# Side-chain replacements in a minibinder against a putative mercuric reductase

The target was a putative mercuric reductase from Eubacteriales, possibly a single domain of it: MRKKLLVDGMTCMNCVRHLKEALEEDIQGVNVIEVSLEGKYALVDVDETVSKDMLKEVVEDLGYELKGIE

The starting minibinder had 86 residues: SLSNLRPSRRARELYARAQREYIRRALHTLDRMRDEIRRAIRAGDRREARRLIAEYLDELRYWAKNLYPRLARRIAREAAEIIAEA

Folding the sequences together gives this model.
Amino acid sequence: MRKKLLVDGMTCMNCVRHLKEALEEDIQGVNVIEVSLEGKYALVDVDETVSKDMLKEVVEDLGYELKGIE
Amino acid sequence: SLSNLRPSRRARELYARAQREYIRRALHTLDRMRDEIRRAIRAGDRREARRLIAEYLDELRYWAKNLYPRLARRIAREAAEIIAEA
Repeated sequence: MRKKLLVDGMTCMNCVRHLKEALEEDIQGVNVIEVSLEGKYALVDVDETVSKDMLKEVVEDLGYELKGIE
Repeated sequence: SLSNLRPSRRARELYARAQREYIRRALHTLDRMRDEIRRAIRAGDRREARRLIAEYLDELRYWAKNLYPRLARRIAREAAEIIAEA
């Protein structure tokens, strides 16, 4: 299932790397397709076991904010 | 006691925002120091790279006290990687 995570707080390419690594390493069943600094989103494929709360926790652990999921 | 008082929704939101800002500042600082180390390595300045690594490890120890365990573990891995590059 493909989702667009709307993320605020990313300001540089190191932020993009931190988010990609955390999403893929800390949650089983997440694959990151793209992280866009300018677009303020992460495009991911998630298994049915992955909840919004799991995604929110990882994003916020990095100091970013999950604004929504499309 | 203060334990009987619950913060308002607004107060909880401000605290969470402050925490996010703290974490972003920690990552920004540590990322900048890693970039400096990599520049010294690329320049072949091994003495400067070792000096910068020592400063970076001190800074990492300072910040890691207040980071979530998963983030602290990832930062420790990043430190090991930069040491191996030097």

The site combined an acidic helical surface, including target E21, E25, D26, E57 and D61, with a less polar stretch from L62 to Y64 and a polar group of N14, R17 and H18. The binder faced it with helices 1 and 3 and a loop. All structures and binding effects described here were computed, not measured. Each variant was compared with the parent sequence, meaning the best design up to that point.

## R74E

Binder R74, on helix 3, lay against target A22 and formed salt bridges with E25 and D26. Glutamate here was predicted to diminish binding severely. No reliable complex emerged, probably because the reversed charge turned attraction into repulsion.

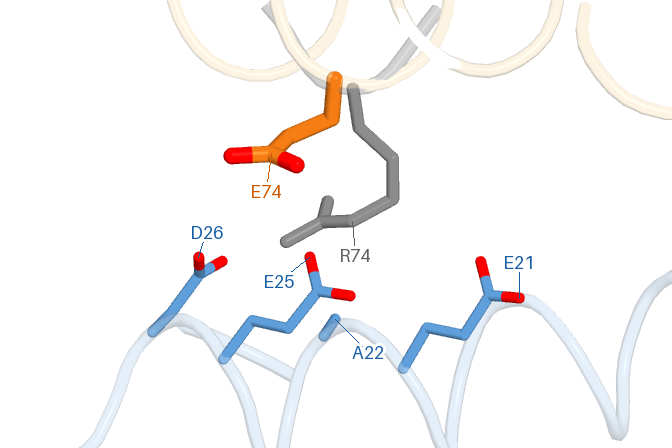
R74E overlaid on the parent pose, with the old side chain gray, the new one orange and target E21, A22, E25 and D26 blue. The close-ups each come from a single predicted structure, whose polar contacts are dashed; a bond that most other predictions lack is treated as absent in the text.

## D31R/Y68P

On binder helix 1, D31 touched target N14, paired with R17 and hydrogen-bonded to H18, while the binder's loop residue Y68 rested on target D61. Together, the replacements were predicted to diminish binding sharply, leaving the binder's placement uncertain. Arginine may have repelled target R17, but this variant could not separate the two changes.

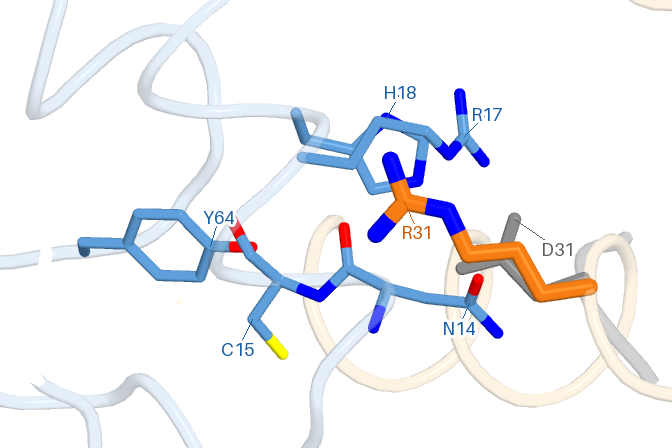
D31R overlaid on the parent pose, near target N14, R17 and H18.

## I23V/L71V

Binder I23, on helix 1, contacted target D61, L62 and G63, whereas L71, on helix 3, only grazed D61 and L62. Shortening both to valine was predicted to boost binding, and this became the parent sequence. V23 kept target L62 and G63, and V71 settled against D61. Smaller hydrophobic side chains may have let the helices sit more snugly, though neither replacement could be credited alone.

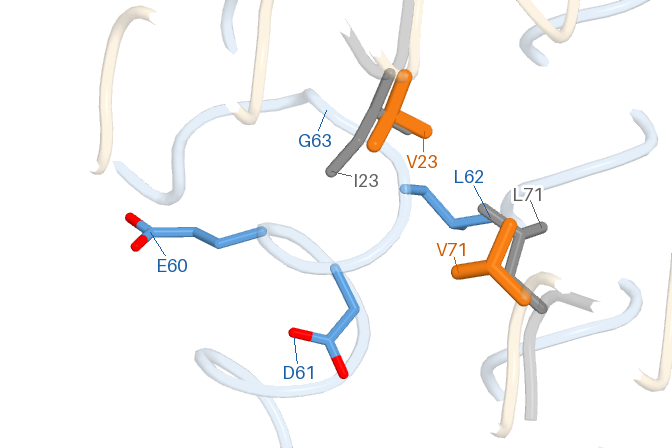
I23V/L71V beside target E60, D61, L62 and G63.

## V23S/L27S

Along binder helix 1, V23 met target L62 and G63, and L27 leaned on target H18. With serine at both positions, predicted binding fell steeply and no dependable pose remained. Small polar side chains probably offered too little hydrophobic surface to cover this patch.

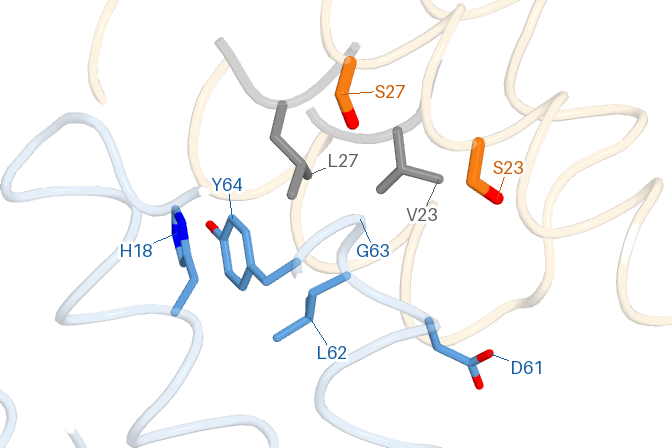
V23S/L27S with target H18, L62 and G63.

## R70W

Binder R70, on helix 3, touched target D26 and made salt bridges with E57 and D61. Tryptophan was predicted to diminish binding greatly. The binder could not be placed with confidence, plausibly because a bulky, neutral ring could not complement the clustered carboxylates.

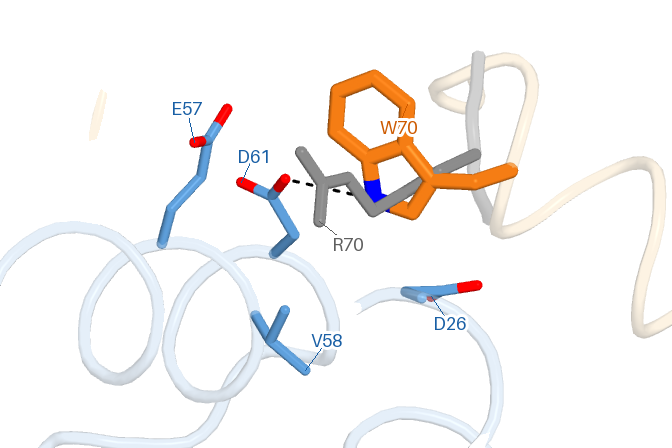
R70W among target D26, E57, V58 and D61.

## R20D

R20, on binder helix 1, lay against target E60 and G63. A large drop in predicted binding followed its replacement with aspartate. The new contacts were unresolved, but a negative charge likely sat poorly near target E60 and E65.

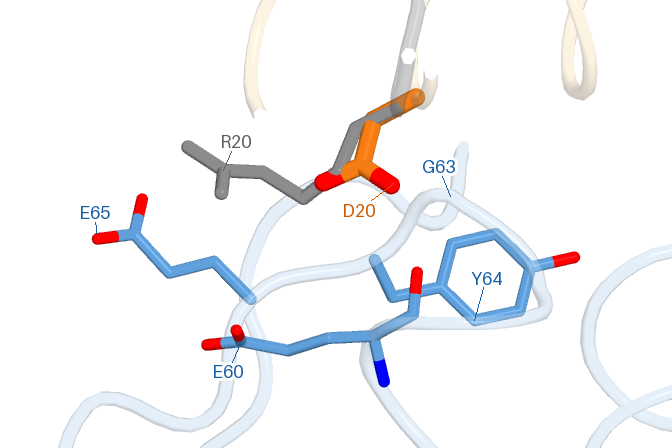
R20D overlaid on the parent pose, near target E60, G63, Y64 and E65.

## R70Y

Tyrosine replaced binder R70, the partner of target D26, E57 and D61. It was predicted to diminish binding drastically, and no convincing complex formed. Together with tryptophan, this suggested that the site favored a flexible cation, for which even a hydroxyl-bearing ring was no substitute.

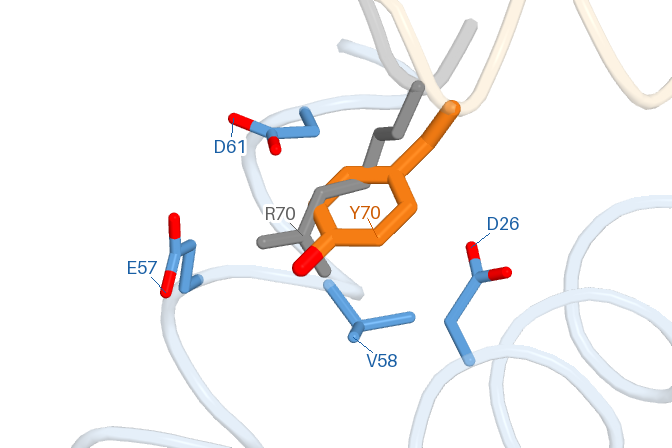
R70Y facing target D26, E57, V58 and D61.

## V23L

Binder V23, resting on target L62 and G63, was enlarged to leucine. This was predicted to diminish binding heavily and left the pose in doubt. Size alone seemed an unlikely cause, since the equally large isoleucine had been accommodated. Shape may have mattered more: valine and isoleucine branch at the beta carbon, leucine one carbon farther out.

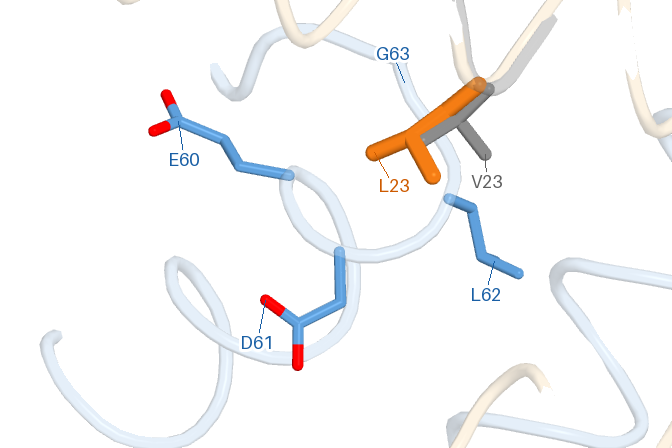
V23L next to target E60, D61, L62 and G63.

## D31Y

Tyrosine took the place of binder D31, which engaged target N14, R17 and H18. Predicted binding was greatly diminished, with no trustworthy arrangement of the chains. The ring presumably crowded this polar spot while forfeiting the salt bridge to target R17.

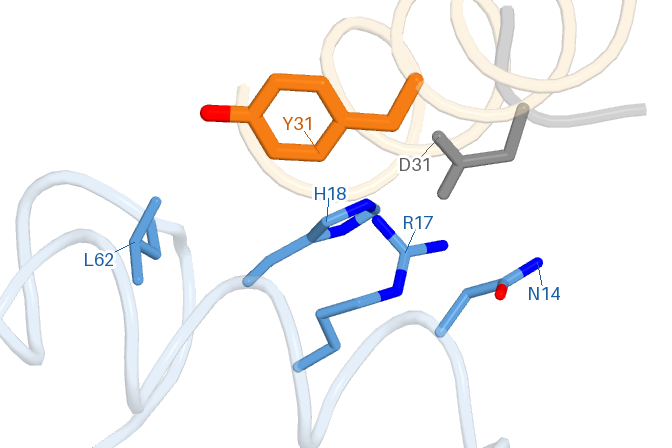
D31Y with target N14, R17, H18 and L62.

## I75Q

Binder I75, on helix 3, had no consistent contact with the target. Glutamine was predicted to boost binding and joined I23V/L71V in the parent sequence. Q75 only brushed target H18. An amide may have suited the polar surroundings, but so faint a contact did not fully explain the gain.

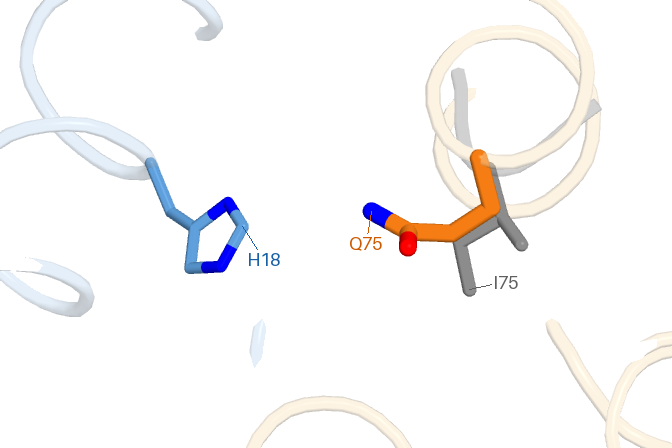
I75Q near target H18.

## R77I

On binder helix 3, R77 formed salt bridges with target E21 and E25. Isoleucine was predicted to diminish binding, so arginine stayed. I77 made no lasting target contact, and the missing charge pairing was the likely cost.

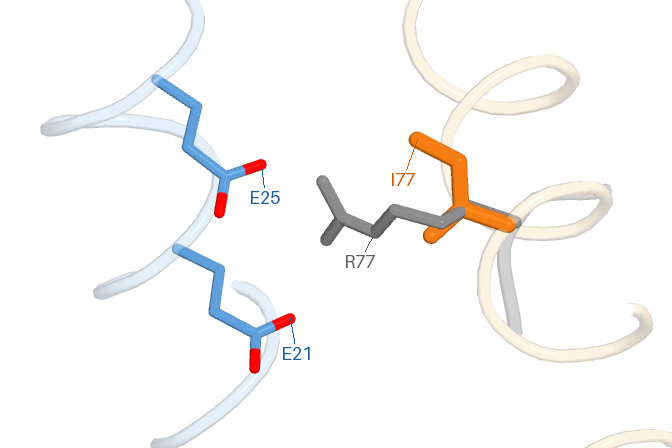
R77I opposite target E21 and E25.

## E78L

Binder E78, also on helix 3, paired with target R17 but sat close to the like-charged E21. Changing it to leucine was predicted to diminish binding. L78 merely skimmed target R17 and H18, and binder R77 lost its salt bridge to target E21. These losses apparently outweighed any relief from repulsion.

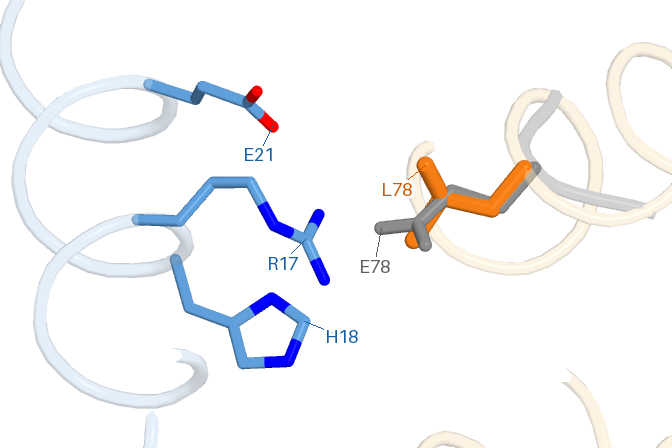
E78L with target R17, H18 and E21.

## Y68P

Y68, in the binder's loop, rested against target D61. Proline alone was predicted to boost binding and was carried into the parent sequence. P68 still touched target D61, and binder R70 gained packing there. Proline restricts the backbone and may have steadied the loop. The result also pointed to D31R as the liability in D31R/Y68P, although the parent sequence had since changed.

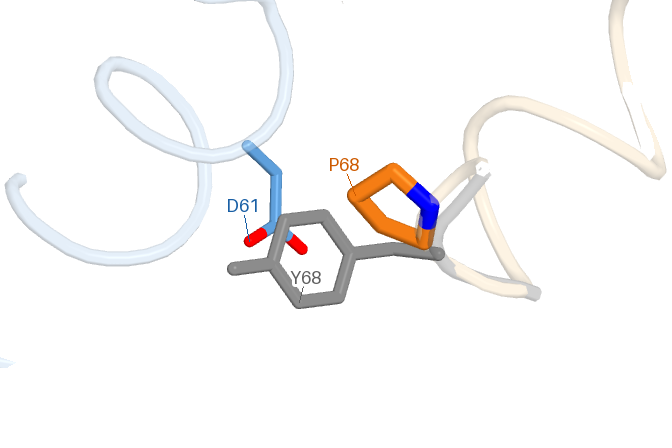
Y68P beside target D61.

## R9E

Binder R9, early in helix 1, had no persistent target partner. Glutamate left predicted binding essentially unchanged and was not retained. E9 likewise stayed clear of the target, which probably explained the tolerance. Elsewhere, binder R20 lost a salt bridge to target E65 and binder R70 lost its packing on target D61, without evident cost.

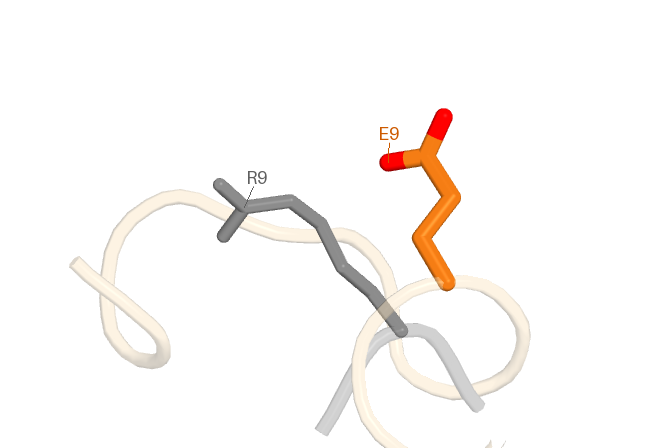
R9E, with no target residue close enough to be drawn.

## R74L/R77M

Binder R74 lay against target E21 and A22 and paired with E25 and D26, while binder R77 bridged to target E21 and E25. The double replacement was predicted to diminish binding severely. L74 contacted target A22 and E25, and M77 scarcely reached E25. Binder R70 gained a salt bridge to target D26 and contact with V58, and binder V71 met target L62. These additions seemingly could not compensate for stripping positive charge from an acidic interface.

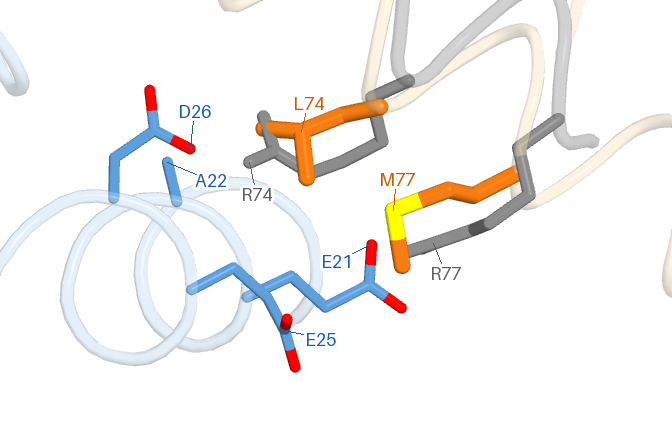
R74L/R77M facing target E21, A22, E25 and D26.

## D31L

Binder D31, still engaging target N14, R17 and H18, was changed to leucine. Binding was predicted to diminish sharply, and no credible pose was found. Leucine resembles aspartate in its branching, so this result, with those for arginine and tyrosine, suggested that the carboxylate itself mattered.

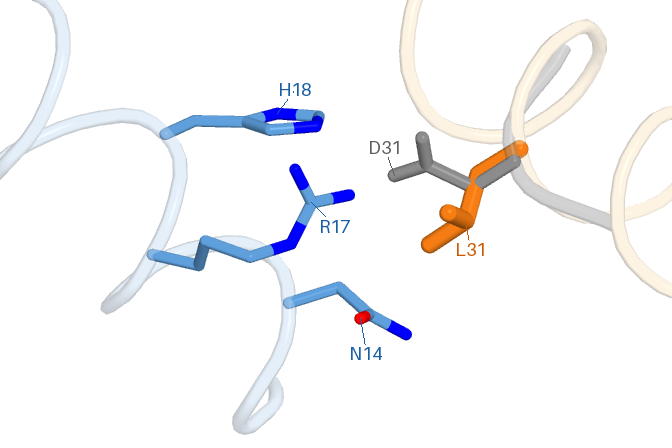
D31L among target N14, R17 and H18.

## The final design

The best design carried I23V/Y68P/L71V/I75Q. It had a confidently modelled interface and was predicted to bind far better than the starting design.

Its sequence was: SLSNLRPSRRARELYARAQREYVRRALHTLDRMRDEIRRAIRAGDRREARRLIAEYLDELRYWAKNLPPRVARRQAREAAEIIAEA

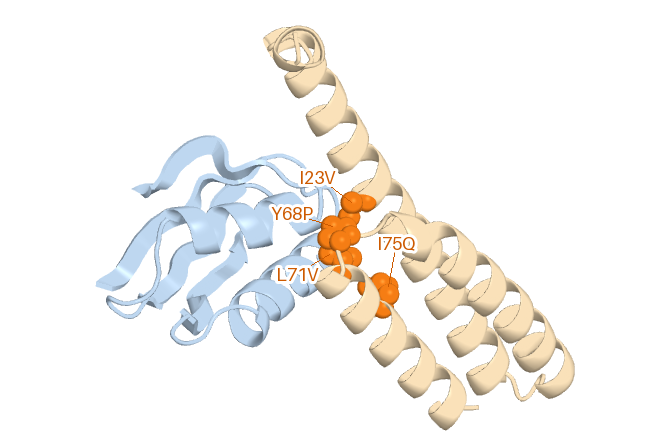
The whole final complex, with the target pale blue, the binder pale orange and side chains that differ from the start as orange spheres.

## What the predictions favored

The predictions favored a binder that matched the target's charges locally. Arginines at binder positions 20, 70, 74 and 77 answered the acidic surface, while binder D31 and E78 paired with target R17, and D31 also hydrogen-bonded to target H18.

Around target D61 to G63, compact binder residues fared best: valines at 23 and 71, tested together, and proline at 68. Glutamine was preferred to isoleucine at binder position 75. Binder L27 covered target H18, and binder R24 hydrogen-bonded to the backbone of target G63, although L27 was never varied alone and R24 was never varied at all.

The changes to avoid in the binder were acids at 20 or 74, aromatic rings at 70, leucine at 23, serines at 23 and 27 together, and hydrophobic replacements for the charged residues at 31, 77 or 78, or at 74 and 77 jointly.